# Substitutions in a nanobody against a VbhA antitoxin domain

The target was an antitoxin VbhA domain-containing protein from Acetobacteraceae.

Target sequence: MEECGNNDQSRPSITAEERRQRQEAVDYARGSCRLEGVILDAEIERINTRFIQGELTMNEHFEELQRHLDR

Starting nanobody, numbered sequentially along the chain: QVQLVESGGGLVQAGGSLRLSCAASGFTINDYDAAWYRQAPGKQRELVAAILINGLTSYADFVKGRFTISRGNAKNTVYLQMNSLSVEDTAVYYCATLAALASTRPRAYWGQGTQVTVSS

Predicted starting complex, target first:
Amino acid sequence: MEECGNNDQSRPSITAEERRQRQEAVDYARGSCRLEGVILDAEIERINTRFIQGELTMNEHFEELQRHLDR
Amino acid sequence: QVQLVESGGGLVQAGGSLRLSCAASGFTINDYDAAWYRQAPGKQRELVAAILINGLTSYADFVKGRFTISRGNAKNTVYLQMNSLSVEDTAVYYCATLAALASTRPRAYWGQGTQVTVSS
């Protein structure tokens, strides 16, 4: 993982704290969708898992979700 | 109806500052992730900054600490504070979010953009 500063969300790894923060953000988003009556499908959950684990940057996460949702 | 409206762009001298605003209507933007993108003529659209629901932020490398993304207190708005601007920052800036509003799945929403022009 690159050190802080002008971090570009490097793909190889992220810190354990950052992973936990990504998990928290995904959990919150899932809850917000459920309040609107929306259950996330399996592909969205897979994309979210890759993001939490540091396999996707925040930009890649957004684009992967957008691409899936536009089908 | 769901809408994002950017404002705060304009002409500014190099070294100057601008604050961009993204006002949401028809939904609560603070319940969703948000991002700022920019696109200069002849270039691909690129991420500038993103903020997750829990406040986690990320910035593109070219930002170099000059910009700050934030959410408005008690407002339905996301901001981009832009300091130490240079001519390379000239672009149309767009606000984006994913929101699930009265549908079976989330959708990507984009504003129409606000022009930022930095003169030397």
């Amino acid at each position: 993982m690159e050190e802080c500063g002008n971090n570009d969300q490097s793909r190889p790894s992220i810190t354990a704290e950052e992973r936990r923060q990504r998990q928290e953000a995904v959990d919150y988003a899932r809850g917000s969708c459920r309040l609107e009556g929306v259950i996330l499908d399996a592909e969205i959950e897979r994309i979210n898992t890759r993001f939490i684990q540091g396999e996707l940057t925040m930009n890649e996460h957004f684009e992967e979700l957008q691409r899936h949702l536009d089908r | 109806q769901v809408q994002l409206v950017e404002s705060g762009g304009g002409l500014v001298q190099a070294g100057g500052s601008l604050r961009l605003s993204c006002a949401a209507s028809g939904f609560t933007i603070n319940d969703y992730d948000a991002a700022w993108y920019r696109q200069a003529p002849g270039k691909q659209r690129e991420l500038v900054a993103a903020i997750l629901i829990n406040g986690l932020t990320s910035y593109a490398d070219f930002v170099k600490g000059r910009f700050t993304i934030s959410r408005g207190n008690a407002k339905n708005t996301v901001y981009l504070q832009m300091n130490s601007l240079s001519v390379e920052d000239t672009a149309v800036y767009y606000c984006a979010t994913l929101a699930a509003l009265a549908s079976t799945r989330p959708r990507a929403y984009w504003g129409q953009g606000t022009q930022v022009t930095v003169s030397s």

All structures and outcomes here were computed predictions, not laboratory measurements.

## Design 1: leucine 56 to methionine, alanine 108 to phenylalanine

Predicted affinity for the Met56/Phe108 variant rose sharply over the start, and it became the reference. In CDR2, Leu56 had touched only target Gln21, whereas the longer methionine also reached Glu18 and Arg22. In CDR3, Ala108 had met only target Gln66, while phenylalanine added Phe62, Leu65 and Leu69, taking over the first two from binder Leu98. Covering this hydrophobic patch probably helped, although neither substitution was tested alone.

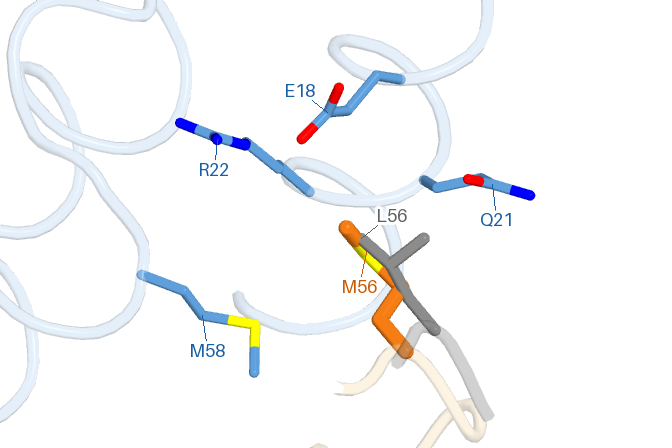
Leucine 56 to methionine, with the old side chain gray, the new one orange, and target Glu18, Gln21, Arg22 and Met58 blue. These views use one predicted model apiece and draw its polar contacts as dashes; the text counts only contacts that most of the models share.

## Design 2: tyrosine 32 to serine, alanine 50 to phenylalanine

The takeaway for Ser32 with Phe50 was that predicted binding deteriorated badly, so neither was kept. Shrinking CDR1 position 32 removed its contact with the target's Ser32. In CDR2, Ala50 already rested against target Phe62, and phenylalanine added Met58. The lost tyrosine ring, crowding at position 50, or both could have been responsible.

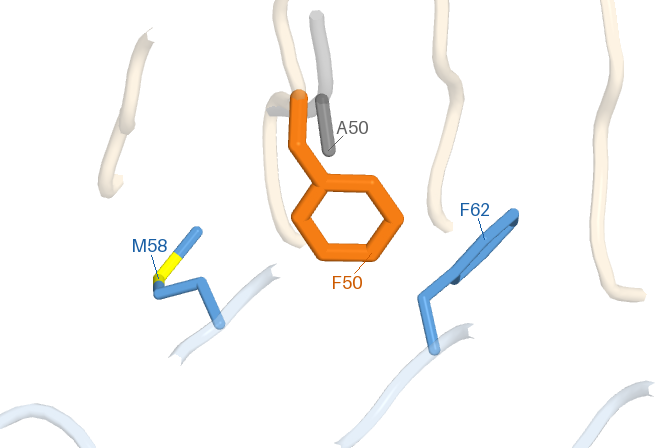
Alanine 50 to phenylalanine, beside target Met58 and Phe62.

## Design 3: tyrosine 59 to tryptophan

The modelled interaction with the Trp59 variant was essentially unaffected, and the reference stood. Tyr59 in CDR2 had only grazed target Asn59. Tryptophan formed a backbone hydrogen bond to it, but the larger ring found nothing to pack against.

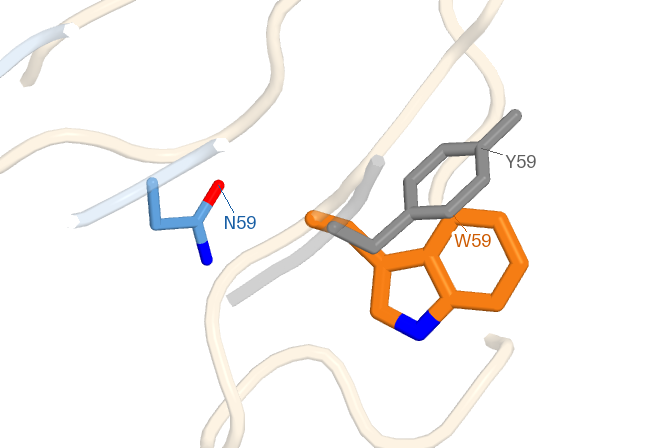
Tyrosine 59 to tryptophan, near target Asn59.

## Design 4: asparagine 54 to valine, serine 58 to glutamate

Predicted affinity for the Val54/Glu58 variant fell steeply, and both CDR2 substitutions were dropped. Asn54 had hydrogen-bonded to target Glu24 and the Gln21 backbone while lying against Glu24, Ala25 and Tyr28. Valine stayed on that helix, but its nonpolar side chain could make neither bond. Glu58 traded serine's hydrogen bond to target Asn59 for one to the Met58 backbone.

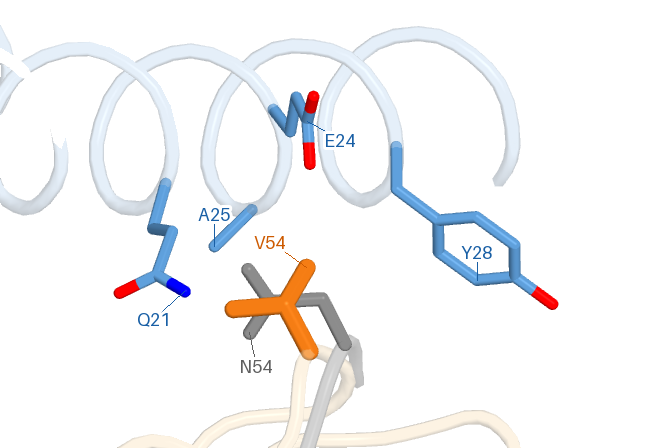
Asparagine 54 to valine, with target Gln21, Glu24, Ala25 and Tyr28.

## Design 5: alanine 34 to tryptophan, asparagine 54 to leucine

For Trp34 with Leu54, predicted binding deteriorated greatly, leaving the reference in place. CDR1 position 34 only brushed target Phe62 with either side chain. Leu54 preserved asparagine's packing on target Glu24, Ala25 and Tyr28 but lost both hydrogen bonds, suggesting that similar size was not enough.

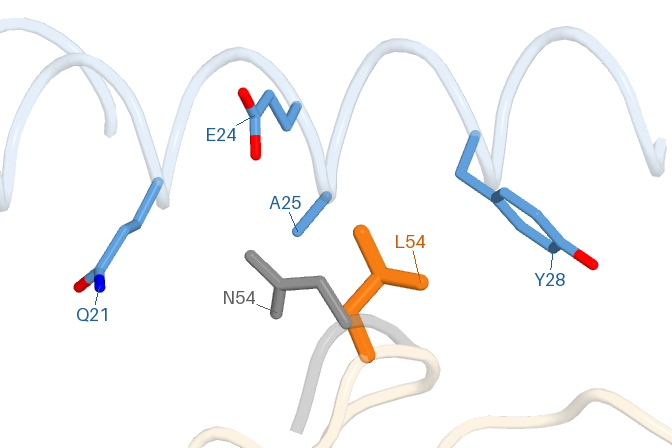
Asparagine 54 to leucine, with target Gln21, Glu24, Ala25 and Tyr28.

## Design 6: aspartate 33 to glutamate, serine 103 to aspartate

The computed interaction with the Glu33/Asp103 variant suffered heavily, and it was set aside. CDR1 position 33 lay against target Phe62 before and after. In CDR3, Ser103 had skimmed target Val38, whereas aspartate sat near Glu36, where like charges may have repelled. Binder Arg105 also lost its packing against target Leu69.

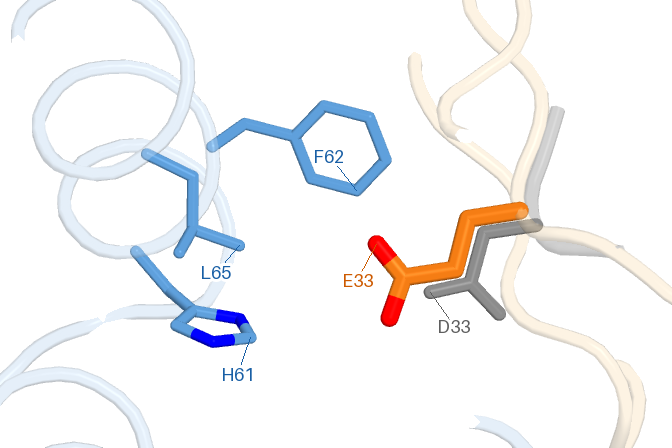
Aspartate 33 to glutamate, near target His61, Phe62 and Leu65.

## Design 7: alanine 100 to aspartate, arginine 105 to serine

Predicted affinity for the Asp100/Ser105 variant dropped sharply, so the reference remained. In CDR3, Ala100 had contacted target Cys33 and Val38, and Arg105 had leaned on Leu69. The variant could not be placed reliably, so its contacts were unknown. Putting a charge into alanine's nonpolar surroundings was one plausible cost.

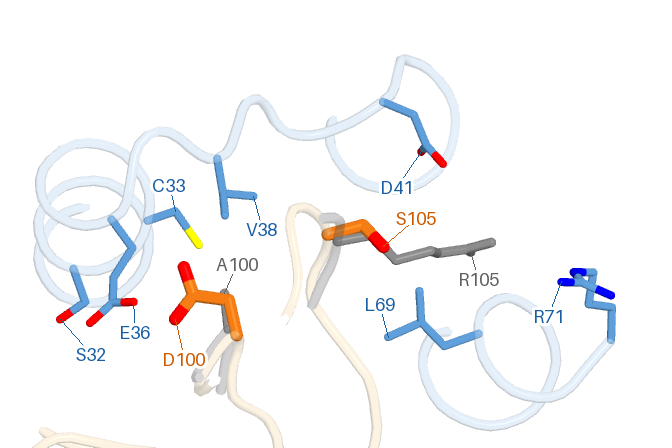
Alanine 100 to aspartate and arginine 105 to serine, with target residues including Cys33, Val38 and Leu69.

## Design 8: asparagine 54 to arginine, tyrosine 59 to aspartate

The takeaway for Arg54 with Asp59 was weaker predicted binding, and neither was retained. Arginine might have been expected to pair with target Glu24, yet it hardly touched that residue and lost asparagine's hydrogen bonds. Asp59 made a backbone hydrogen bond to target Asn59, as tryptophan had done without benefit.

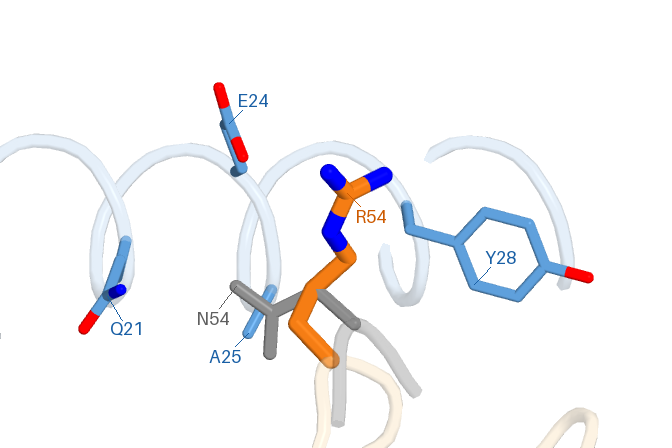
Asparagine 54 to arginine, with target Gln21, Glu24, Ala25 and Tyr28.

## Design 9: aspartate 33 to methionine, asparagine 54 to tryptophan

The modelled interaction with the Met33/Trp54 variant suffered severely, and it was discarded. Met33 kept aspartate's contact with target Phe62, but Trp54 made no hydrogen bonds and touched only Ala25. Nearby, binder Leu52 lost target Ala25 and Phe62, perhaps because the bulky ring shifted CDR2.

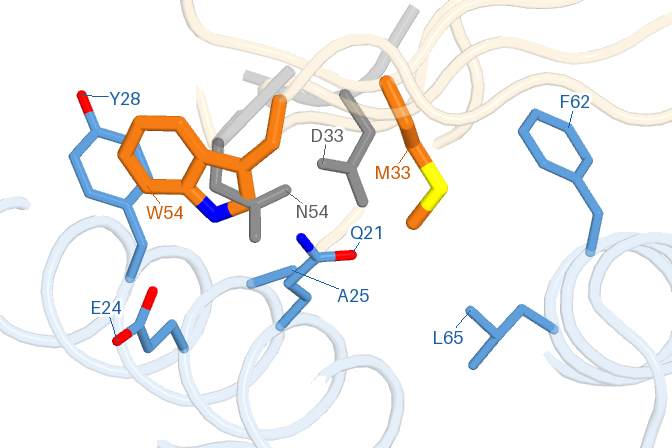
Asparagine 54 to tryptophan and aspartate 33 to methionine, with target residues including Glu24, Ala25 and Phe62.

## Design 10: threonine 104 to serine, proline 106 to leucine

Predicted affinity for the Ser104/Leu106 variant went up, making it the new reference. Position 104 stayed at the fringe of target Val38. Pro106 had touched target Cys33, Val38, Leu40 and Ile44, whereas leucine lay against Leu69, so packing alone did not explain the gain. Binder Ala102 acquired a backbone hydrogen bond to target Glu36, hinting that CDR3 settled differently without the rigid proline.

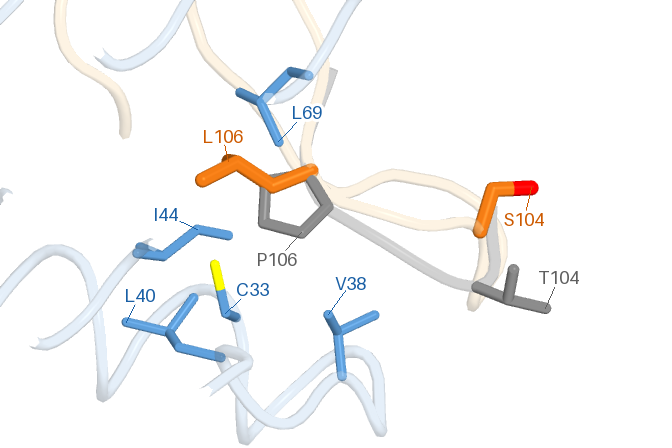
Proline 106 to leucine and threonine 104 to serine, with target Cys33, Val38, Leu40, Ile44 and Leu69.

## Design 11: serine 103 to glycine

With Gly103, predicted binding held steady, and the reference kept serine. Ser103 had only skirted target Glu36 and Val38, and glycine made no lasting contact, so the side chain apparently contributed little.

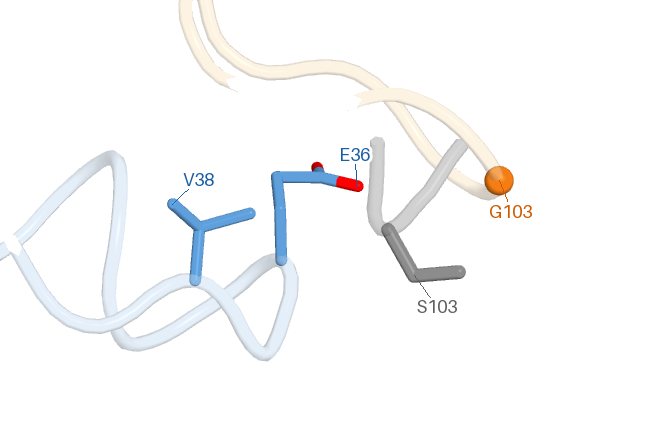
Serine 103 to glycine, near target Glu36 and Val38.

## Design 12: tyrosine 32 to tryptophan

The computed interaction with the Trp32 variant benefited, and it became the reference. Tyrosine had contacted only target Ser32, while tryptophan spread across Ser32, Cys33 and Glu36. The gain belonged to this single CDR1 substitution, probably because the broader ring covered more of the helix.

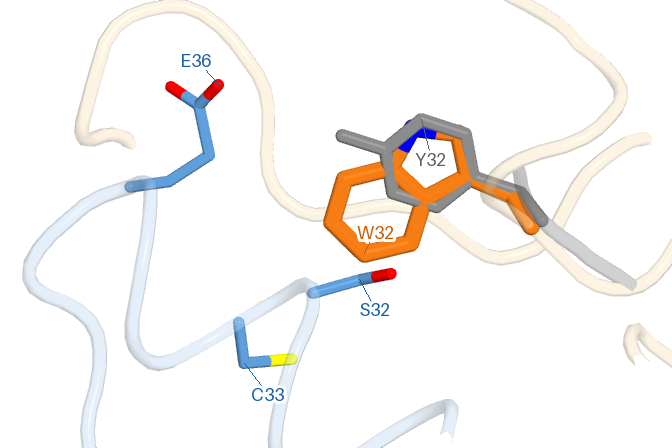
Tyrosine 32 to tryptophan, against target Ser32, Cys33 and Glu36.

## Design 13: serine 58 to methionine, phenylalanine 108 to asparagine

Predicted affinity for the Met58/Asn108 variant fell far below the reference, and neither substitution was kept. Binder position 58 still touched the target's Met58. The small, polar Asn108, however, lost all of phenylalanine's packing on target Phe62, Leu65, Gln66 and Leu69, making it the likelier cause.

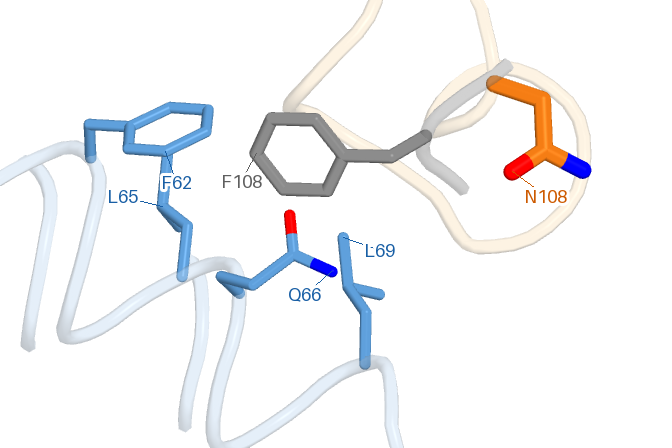
Phenylalanine 108 to asparagine, with target Phe62, Leu65, Gln66 and Leu69.

## Design 14: aspartate 31 to asparagine

The takeaway for Asn31 was that predicted binding held steady, so aspartate stayed. Both residues at this CDR1 position hydrogen-bonded through their backbone to target Ser32, which may explain why removing the charge mattered little.

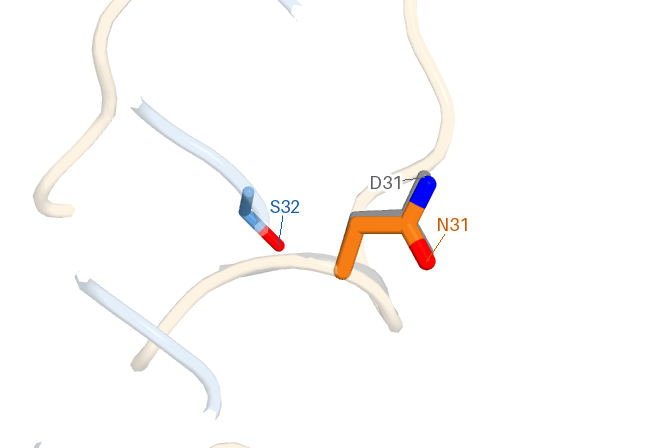
Aspartate 31 to asparagine, beside target Ser32.

## Design 15: isoleucine 53 to tryptophan, alanine 102 to arginine

The modelled interaction with the Trp53/Arg102 variant suffered greatly, and the reference stood. Ile53 in CDR2 had fitted against target Tyr28 and Ala29. Tryptophan kept Tyr28 but moved onto Glu24 and Ala25, where binder Asn54 lost its packing, suggesting that the ring displaced its neighbour. Arg102 in CDR3 retained the backbone bond to target Glu36.

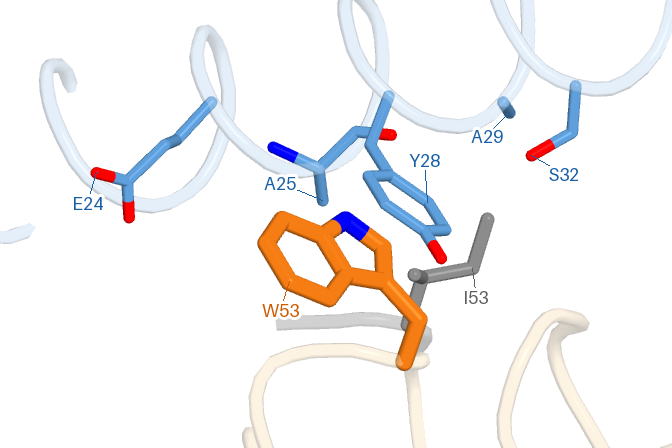
Isoleucine 53 to tryptophan, with target Glu24, Ala25, Tyr28, Ala29 and Ser32.

## Design 16: serine 104 to lysine, phenylalanine 108 to asparagine

Predicted affinity for the Lys104/Asn108 variant went down, and it was dropped. Lys104 remained peripheral, near target Glu36 and Val38, while Asn108 merely grazed Gln66. The loss was smaller than in design 13, but again pointed to the uncovered hydrophobic patch.

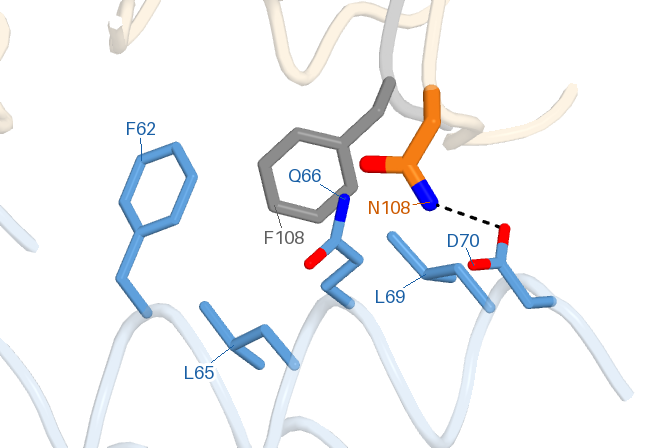
Phenylalanine 108 to asparagine, with target Phe62, Leu65, Gln66, Leu69 and Asp70.

## Design 17: methionine 56 to tyrosine, leucine 106 to isoleucine

For Tyr56 with Ile106, predicted binding stayed level, and the reference was unchanged. Tyrosine gave up target Arg22 but hydrogen-bonded to Glu18. Leu106 had by then touched target Ile44 and Leu69, and isoleucine exchanged Ile44 for Cys33 and Leu40. CDR3 also lost its hydrogen bonds to target Glu36, so gains and losses may have cancelled.

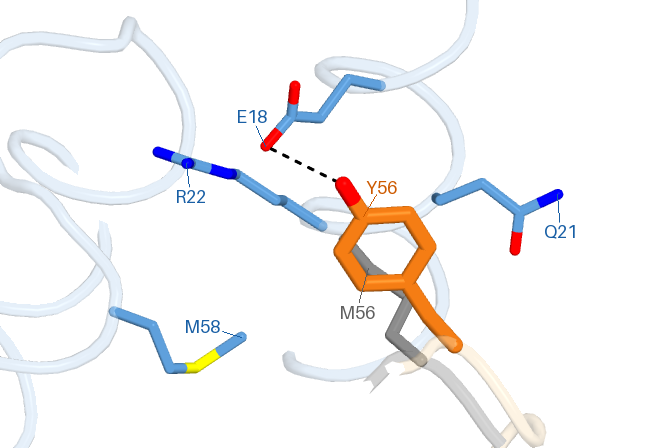
Methionine 56 to tyrosine, with target Glu18, Gln21, Arg22 and Met58.

## Design 18: asparagine 54 to alanine

The computed interaction with the Ala54 variant suffered badly, and asparagine was retained. Alanine touched only target Ala25, losing the hydrogen bonds to Gln21 and Glu24 and the packing on Glu24 and Tyr28. This design isolated the importance of Asn54. Every replacement tried had lost both bonds, which suggests that the site needed a compact polar amide.

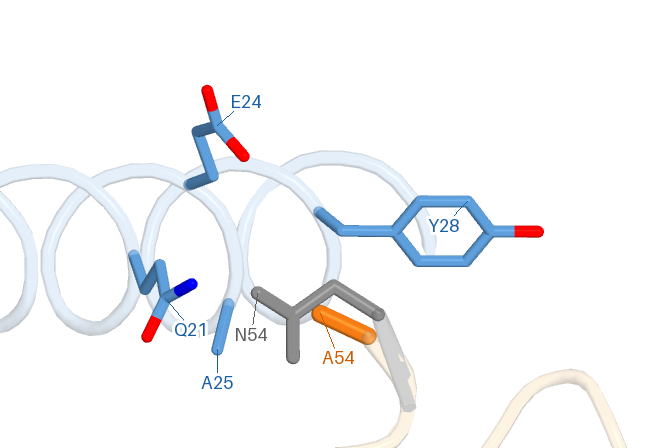
Asparagine 54 to alanine, with target Gln21, Glu24, Ala25 and Tyr28.

## The final design

Design 12 was the best overall, with a confidently modelled interface and far better predicted binding than the start. It carried tyrosine 32 to tryptophan, leucine 56 to methionine, threonine 104 to serine, proline 106 to leucine and alanine 108 to phenylalanine.

Final sequence: QVQLVESGGGLVQAGGSLRLSCAASGFTINDWDAAWYRQAPGKQRELVAAILINGMTSYADFVKGRFTISRGNAKNTVYLQMNSLSVEDTAVYYCATLAALASSRLRFYWGQGTQVTVSS

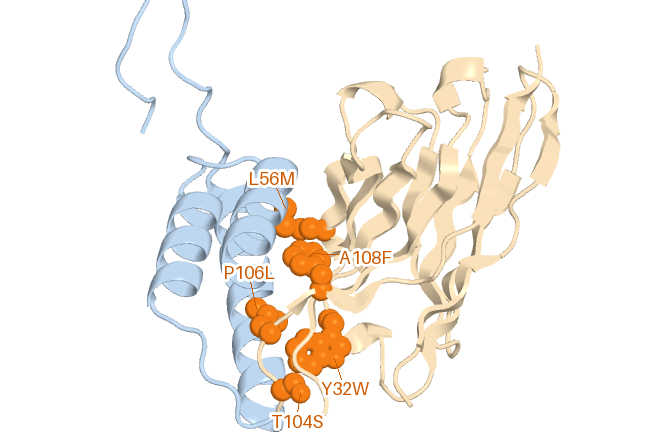
The final complex, with the target pale blue, the binder pale orange and side chains that differ from the start as orange spheres.

## What this target wants from a binder

The predictions favored three binder anchors: Asn54 hydrogen-bonding to target Gln21 and Glu24, a broad aromatic ring at 32 over target Ser32, Cys33 and Glu36, and phenylalanine at 108 on target Phe62, Leu65 and Leu69. Around these, the best designs had aliphatic residues at binder positions 52, 53 and 106, and methionine or tyrosine at 56. Positions 31, 59 and 103 each tolerated a single substitution without gain.

Above all, the predictions disfavored replacing Asn54. On the less certain evidence of paired substitutions, they also argued against small polar residues at binder positions 32 and 108, bulky rings at 50 and 53, and negative charges at 100 and 103, near target Glu36 and Val38.